# A nanobody at the basic cleft of an RNA 2',3'-cyclic phosphodiesterase

## The cleft and the three loops that face it

H130 belongs to one of the two histidine motifs that mark the catalytic cleft of the 2',3'-cyclic phosphodiesterase family. In the Bacillaceae enzyme studied here, it sat in an unusually basic neighborhood: K35, K36, R92, K125, R128, R135, K136 and K178 all lay within the site. Greasy surface was scarcer, chiefly F49, F85, I93 and F122, and D123 was a lone acidic residue on one edge.

Target, RNA 2',3'-cyclic phosphodiesterase: MAQHPHYFIGLTVSEEARRDLHTMEQRYSQTLLFKKWVHPQDYHLTLAFLGGSSDSQIEKVKQEVREYVKDVPPFSLALKGVGTFGKKEEPRIFWAGVTDPKELHILQRQVVHACETLGFTFDNKPFRPHITLSRKWKGKGSYQKNVEELQVEKDLTSSSWKVTNCVLFRTHLDRTPKYEIMATFPFGNVEEE

The binder was a nanobody, a single antibody domain that reaches its target mainly through three loops, CDR1, CDR2 and CDR3. Its residues are numbered sequentially along the chain, not by an antibody scheme.

Starting nanobody: QVQLVESGGGSVQAGGSLRLSCAASGSIEYFFYMGWYRQAPGKQRELVAAIYFLSNINYADFVKGRFTISRDNAKNTVYLQMNSLKPEDTAVYYCKADDTEDDTGDADDVYWGQGTQVTVSS

A model of the two together, with the target as the first chain:
């Protein structure tokens, strides 16, 4: 077992988006039968996963990420639809999507590059922004058939919110909600919207 | 339930190379991580390399620079390319798939292969 806490860099969601996601969870959790639904205080969009990391590595991460994101322009996000990863009949991840501004990809690239300067390694898998809602389909029959029969709303949307920072999260295995914000990295030159 | 089968082990002289493969019986792309561990006689099992769902790759300090982990999600296979092998690398190498996203250690979400022997002679 890894001895160091796990960390990742990501985005929080607005309070309105959190409520919208939680409302969807409450409406569908008894009919879309997944093993685990994410606690509302744990909804997030991951930019880069760091895994188990030492205190000294994390202090360097904080310094480099702050520097690398300082000039990223603020941008807006909104919830946009739902989807799955894994087999369509038996998905492993059920997620909410977001709008896809160029600035989100710029931010993610800057975060990954900051971490790479510190020796973190990432494969070339494409960035697929999403907010995980639940994991591991456990329902009877296929997920796809259950969704069609229930006529689940396919177009989750919300009011937009402004993204002006990203954060470092630490995972706490012994509690729910399990993610703690360890640092906040504002985008530089942020002015009144 | 996922089953993991390692292959590619064998005997080589110091300085040589081996490529280990871990074939999974089902989709592994969205597991929390896939990894290689090793266990030498009389020692505890230790991490060699891991590749995470979110693309982060972690190497143990003792193998950094000599080994490369990669995956082919279409074939549900994870690889360990081992170069510049040393006698100290002699061990049984195990593939691990871990779907315990929050690192709780739930045994129902962790899968191990049966291992493949690597022997490096001086």
């Amino acid at each position: 077992m890894a001895q160091h806490p796990h960390y990742f860099i990501g985005l929080t969601v607005s309070e309105e988006a959190r409520r919208d996601l939680h409302t969807m969870e409450q409406r569908y959790s008894q009919t879309l039968l997944f093993k685990k639904w994410v606690h509302p205080q744990d909804y997030h969009l991951t930019l880069a996963f760091l895994g188990g990391s030492s205190d000294s590595q994390i202090e360097k991460v904080k310094q480099e990420v702050r520097e690398y994101v300082k000039d990223v322009p603020p941008f807006s996000l909104a919830l946009k639809g739902v989807g799955t990863f894994g087999k369509k009949e038996e998905p492993r991840i059920f997620w909410a999507g977001v709008t896809d501004p160029k600035e989100l990809h710029i931010l993610q690239r800057q975060v990954v590059h900051a971490c790479e300067t510190l020796g973190f390694t990432f494969d070339n898998k494409p960035f697929r922004p999403h907010i995980t809602l639940s994991r591991k389909w456990k329902g009877k029959g296929s997920y796809q058939k259950n969704v069609e029969e229930l006529q689940v709303e396919k177009d989750l949307t919300s009011s937009s919110w402004k993204v002006t920072n990203c954060v470092l999260f630490r995972t706490h295995l012994d509690r729910t909600p399990k993610y703690e914000i360890m640092a906040t990295f504002p985008f530089g030159n942020v002015e009144e919207e | 339930q996922v089953q993991l089968v390692e292959s590619g082990g064998g005997s080589v002289q110091a300085g040589g190379s081996l490529r280990l493969s871990c074939a999974a019986s089902g989709s592994i792309e969205y597991f929390f991580y896939m990894g290689w561990y090793r266990q030498a006689p009389g020692k505890q099992r230790e991490l060699v390399a891991a590749i995470y769902f979110l693309s982060n790759i972690n190497y143990a300090d003792f193998v950094k620079g000599r080994f490369t982990i990669s995956r082919d999600n279409a074939k549900n296979t994870v690889y360990l390319q081992m170069n510049s092998l040393k006698p100290e690398d002699t061990a049984v190498y195990y593939c691990k798939a871990d779907d315990t996203e929050d690192d709780t250690g739930d045994a129902d979400d962790v899968y191990w292969g049966q291992g493949t022997q690597v022997t490096v002679s001086s």

Structures and outcomes alike were computed, not measured: models generated each interface, and the effect on binding was predicted from them.

In the starting model, CDR1 placed Y30 and F31 against target R92, and F32 against H6 and F49. CDR2 ran along F49, F85 and D123. CDR3, rich in aspartate and glutamate, faced the lysines and arginines. Each mutant below was compared with the running best, which at first was this starting design.

## Acidic CDR3 and the aromatic loops

The first mutant, E101Y in CDR3, was computed to be unfavorable, and the running best stayed as it was. E101 had packed against target R135 and formed a salt bridge with it. The model did not place the tyrosine with confidence. A likely reason is charge: tyrosine is neutral and cannot replace a salt bridge to arginine.

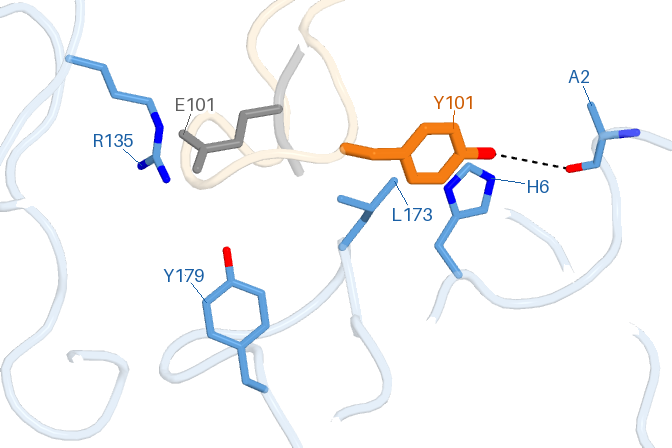
Close-up of E101Y, with the old side chain gray, the new one orange and target residues, including H6 and R135, blue. The close-ups each come from a single predicted structure, whose polar contacts are dashed; a bond that most other predictions lack is treated as absent in the text.

The next mutant paired F53Q in CDR2 with D99E in CDR3, and it was computed to be strongly unfavorable; neither mutation was kept. F53 had lain against target F85, I93 and H130, while its backbone hydrogen-bonded to K125. D99 had paired with R92 through a salt bridge, and its backbone had reached K136. Neither new side chain was modelled with confidence. Glutamine is polar and suits a greasy pocket less well than phenylalanine, which may explain part of the loss, but the two mutations were not tested apart.

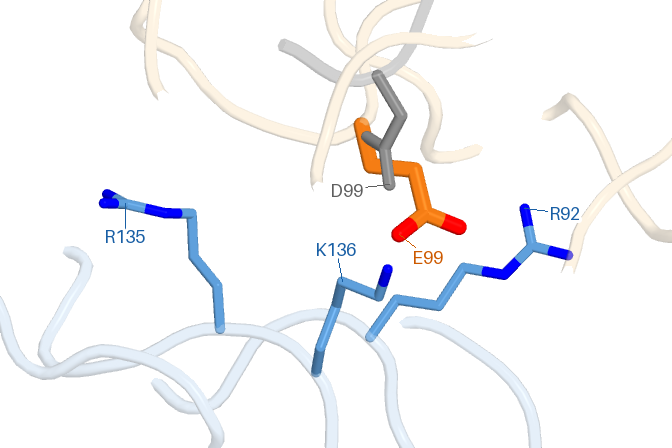
Close-up of D99E, showing target residues R92, R135 and K136.

In CDR1, F32W was computed to be neutral, neither favorable nor unfavorable to any clear degree, and F32 was retained. The phenylalanine had touched both target H6 and F49; the tryptophan kept F49 but lost H6. Both side chains are aromatic, which probably explains why the exchange mattered so little.

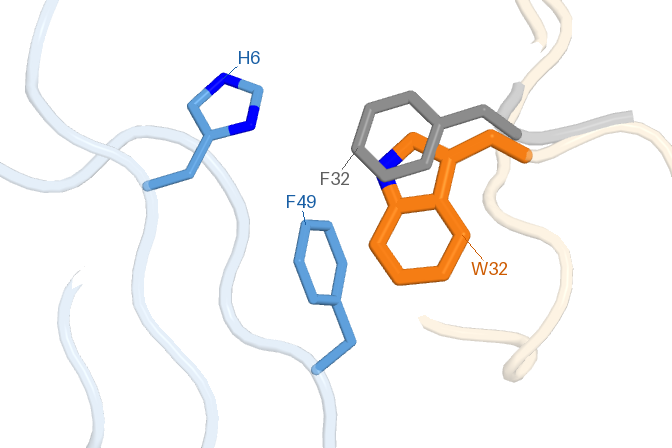
Close-up of F32W beside target residues H6 and F49.

## The D123 edge

S55D, in CDR2, was computed to be strongly unfavorable and was not carried forward. S55 had sat beside target F122 and hydrogen-bonded to D123, both through its backbone and through its side chain. The aspartate had no confidently modelled position. Here like charges offer a plausible explanation: the mutation set a second acid next to D123.

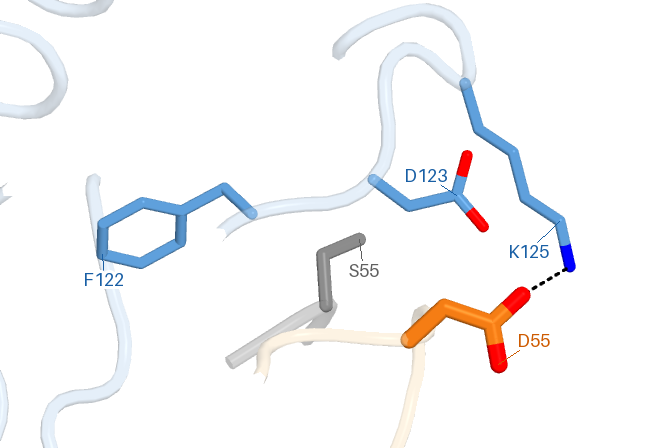
Close-up of S55D near target residues F122, D123 and K125.

Two positions along, I57V was also computed to be unfavorable, and the isoleucine stayed. I57 had packed against target T121 and D123 while its backbone paired with that of T121. Valine is one methylene smaller, so it may have filled the space less fully, although its position was uncertain in the model.

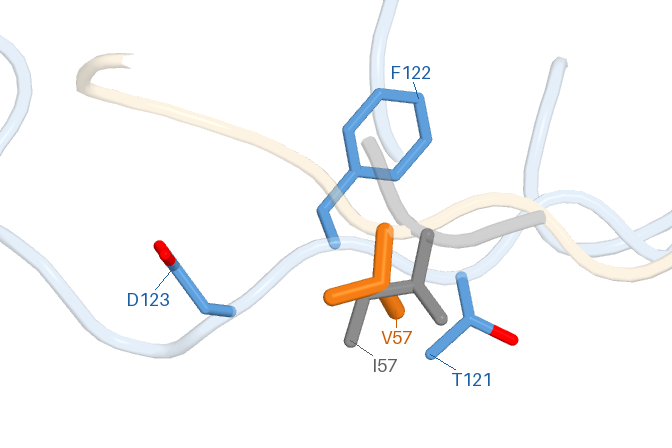
Close-up of I57V with target residues T121, F122 and D123.

I51E in CDR2 was then combined with D103T in CDR3. The pair was computed to be unfavorable, leaving the running best unchanged. I51 had rested against target D123, whereas D103 had made only slight contact with H6 and L173. Neither replacement was confidently placed. A glutamate facing D123 would be expected to meet repulsion, but the double mutant cannot show how much each mutation contributed.

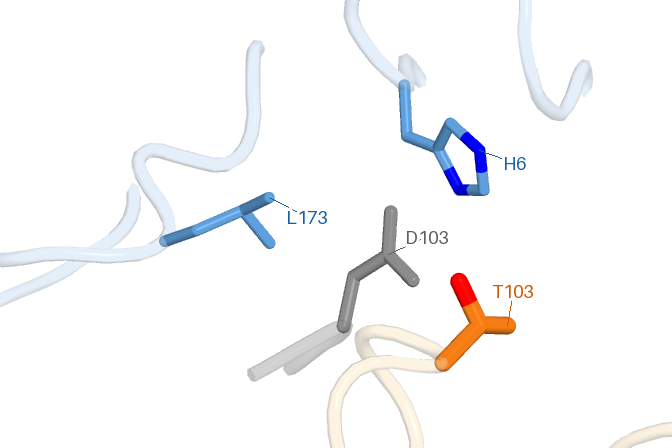
Close-up of D103T beside target residues H6 and L173.

## The arginine and lysine flanks

Y30W, in CDR1, was computed to be unfavorable, so the tyrosine remained. Y30 had covered target F85, G86 and R92 and had hydrogen-bonded to R128. No reliable position emerged for the tryptophan. Its greater bulk may have been hard to accommodate at this spot.

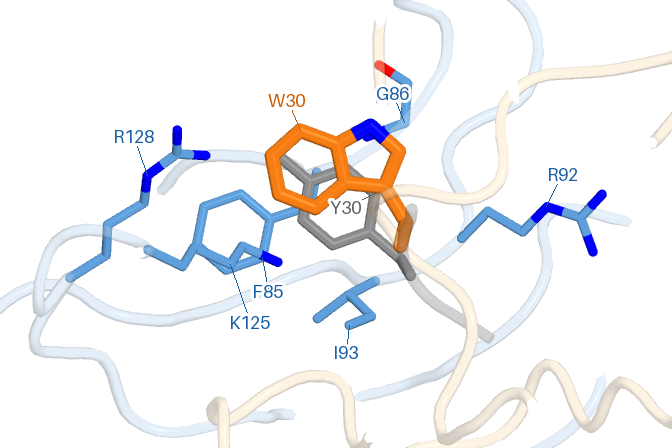
Close-up of Y30W, with target residues including F85, R92 and R128.

At the far end of CDR3, D109R was computed to be strongly unfavorable and was dropped. D109 had formed salt bridges with both target K35 and K136. Arginine reversed the charge, so attraction to the two lysines would probably have become repulsion; the model gave its side chain no dependable position.

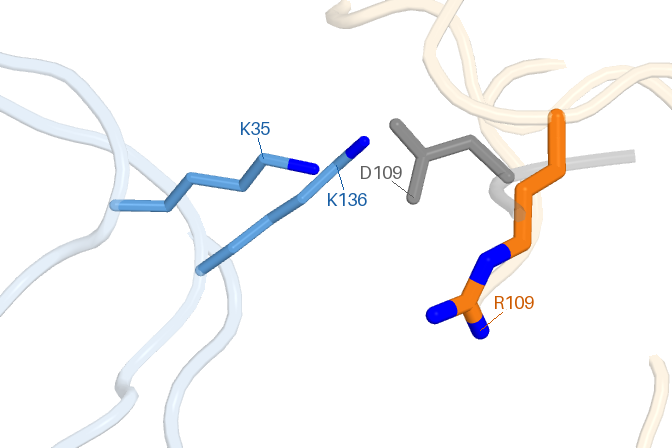
Close-up of D109R facing target residues K35 and K136.

## The F49 surface and its glycines

N56G, in CDR2, was computed to be strongly favorable and became the running best. N56 had packed against target F49, L50 and F122; the glycine made only faint contact with F49, T121 and F122. Nearby, binder Y52 gained a hydrogen bond to H6 and packing against H6 and G51, while E101 lost its packing against R135. One inference is that removing the side chain's bulk let Y52 settle closer to the target.

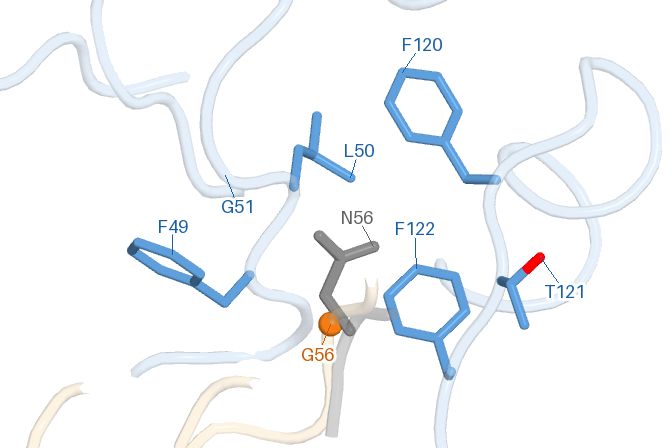
Close-up of N56G, with target residues including F49, G51 and F122.

On this new background, N58E was computed to be unfavorable and was not kept. The side chain of N58 had hydrogen-bonded to the backbone of target L50 and G52 and had packed against G51. Glutamate kept the bond to G52 but not the one to L50, and it shifted its packing to G52. The lost hydrogen bond is a reasonable, though partial, explanation.

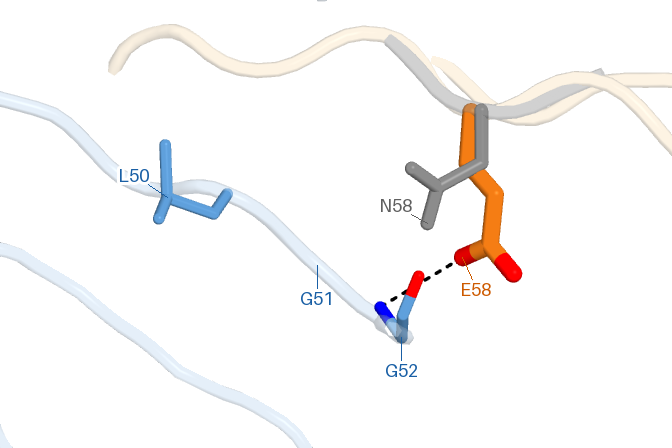
Close-up of N58E at target residues L50, G51 and G52.

L54E and S55G were introduced together in CDR2. The double mutant was computed to be favorable, and both mutations entered the running best. L54 had packed against target T46 and F49; E54 still packed against F49. S55 had bonded to D123 through both backbone and side chain, and G55 retained only the backbone pairing. An acid at position 54 may have suited the basic surroundings, but no variant separated its effect from that of the glycine.

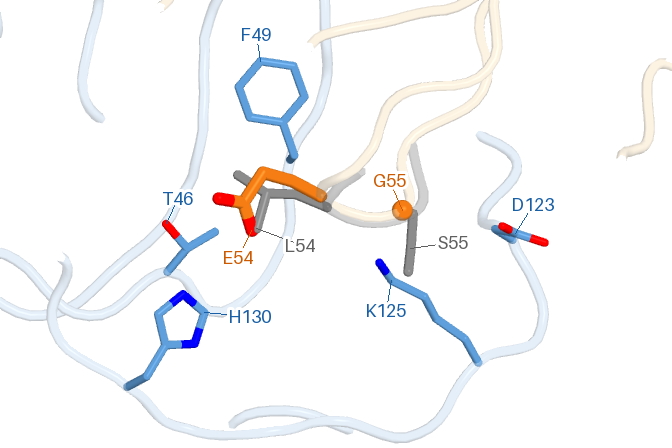
Close-up of L54E and S55G, with target residues T46, F49, D123, K125 and H130.

Position 55 was then changed again, by G55M. This mutant was computed to be unfavorable, and G55 stayed. The methionine preserved the backbone pairing with target D123 and added packing against K125, yet Y52 lost its hydrogen bond to H6. The added contact evidently did not compensate; the larger side chain may have disturbed the fit of the loop.

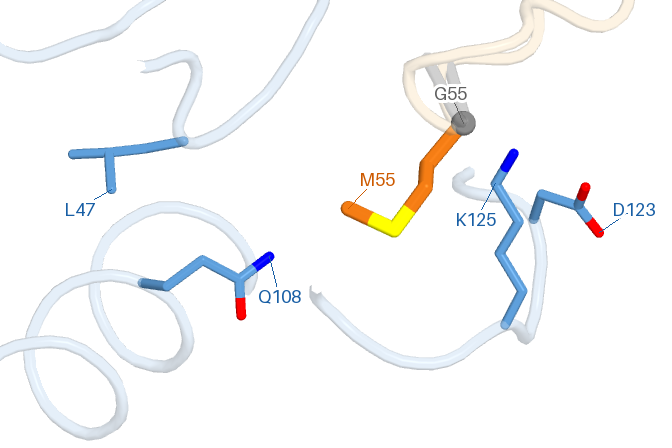
Close-up of G55M near target residues L47, Q108, D123 and K125.

N58M returned to the glycine pair and was computed to be unfavorable, so N58 was again retained. Its side-chain hydrogen bonds to the backbone of target L50 and G52 disappeared, leaving the methionine merely packed against G52. Methionine lacks asparagine's polar amide, which probably accounts for the loss.

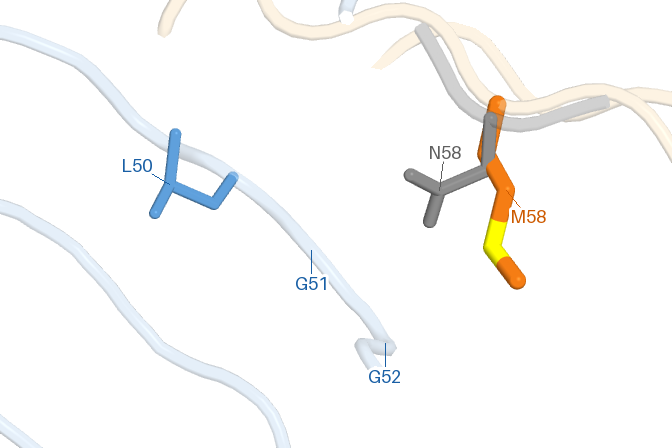
Close-up of N58M at target residues L50, G51 and G52.

## The basic rim and the F85 corner

D102W and D103W, made together in CDR3, were computed to be neutral as a pair and were not adopted. D102 had packed against target R135 and K136, with a salt bridge to K136, while D103 had only grazed K36. W102 packed against I93 and R135, and W103 against K35, K36, R135 and K136. Elsewhere, E101 gained packing against H6, but F31 lost R92 and Y52 lost its hydrogen bond to H6. The broad aromatic surfaces may have roughly offset the missing charge.

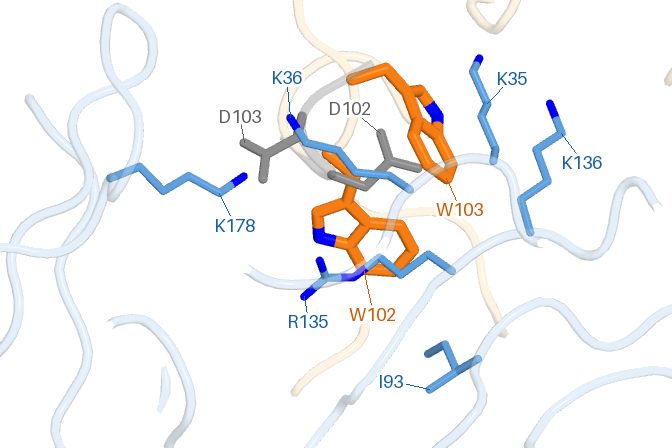
Close-up of D102W and D103W among target residues including K36, I93, R135 and K136.

Y30G, in CDR1, was computed to be favorable and was carried forward. Y30 had packed against target F85, G86 and R92. The glycine gave up that packing, but its backbone hydrogen-bonded to R135. Neighboring E29 now packed against F85 and G86, and the backbone of S27 hydrogen-bonded to R92. Y52 lost its hydrogen bond to H6, and D102 its packing against R135. Less bulk at position 30 may have let the neighboring residues approach.

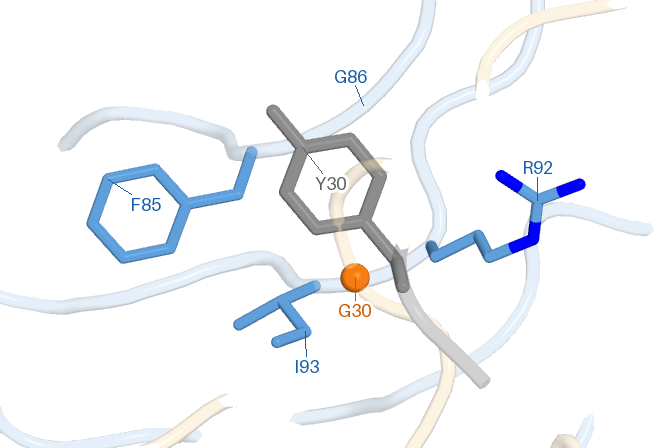
Close-up of Y30G with target residues F85, G86, R92 and I93.

This last mutant was the overall best. It carried Y30G, L54E, S55G and N56G, and was computed to be strongly favorable relative to the starting nanobody.

Final nanobody: QVQLVESGGGSVQAGGSLRLSCAASGSIEGFFYMGWYRQAPGKQRELVAAIYFEGGINYADFVKGRFTISRDNAKNTVYLQMNSLKPEDTAVYYCKADDTEDDTGDADDVYWGQGTQVTVSS

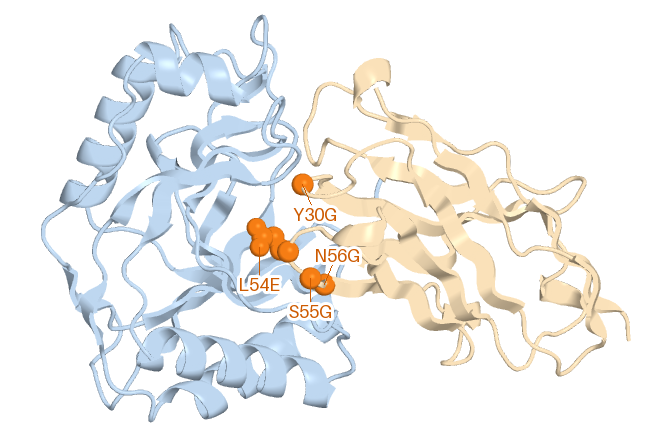
The whole final complex, with the target pale blue, the binder pale orange and the side chains that differ from the start shown as orange spheres.

## What this target wants from a binder

The predictions favor acidic side chains facing the basic rim. In the final model, D99 bridged target R92 and K136, E101 bridged K178, D102 bridged K36 and K178, and D109 bridged K35 and K136. Position 109 gave the clearest warning against positive charge, and position 101 favored glutamate over tyrosine. The rule has limits: two tryptophans at 102 and 103 came out even with the aspartates.

Around target F49, the predictions favor an aromatic residue at 32, where phenylalanine and tryptophan were equivalent. They also favor asparagine at 58, whose side chain reached the backbone of L50 and G52; glutamate and methionine both fared worse. E54 packed against T46 and F49 and hydrogen-bonded to H130 in the final model, but its benefit remains tied to that of G55.

Along the D123 edge, isoleucine was preferred to valine at 57. Position 55 is best kept small: aspartate and methionine were both unfavorable, though the gain on changing serine to glycine came together with L54E. Glycine was also preferred to asparagine at 56 and to tyrosine at 30, where tryptophan had fared worse than tyrosine. F53 and I51 look worth keeping as greasy contacts, but they were changed only alongside other residues, so that advice is tentative.

The predictions therefore caution against positive charge facing the lysines, extra acid beside D123, and bulk where a loop runs close to the target. They also show that more contact is not always better: G55M added packing and lost ground, while Y30G and N56G gave up side-chain packing and gained.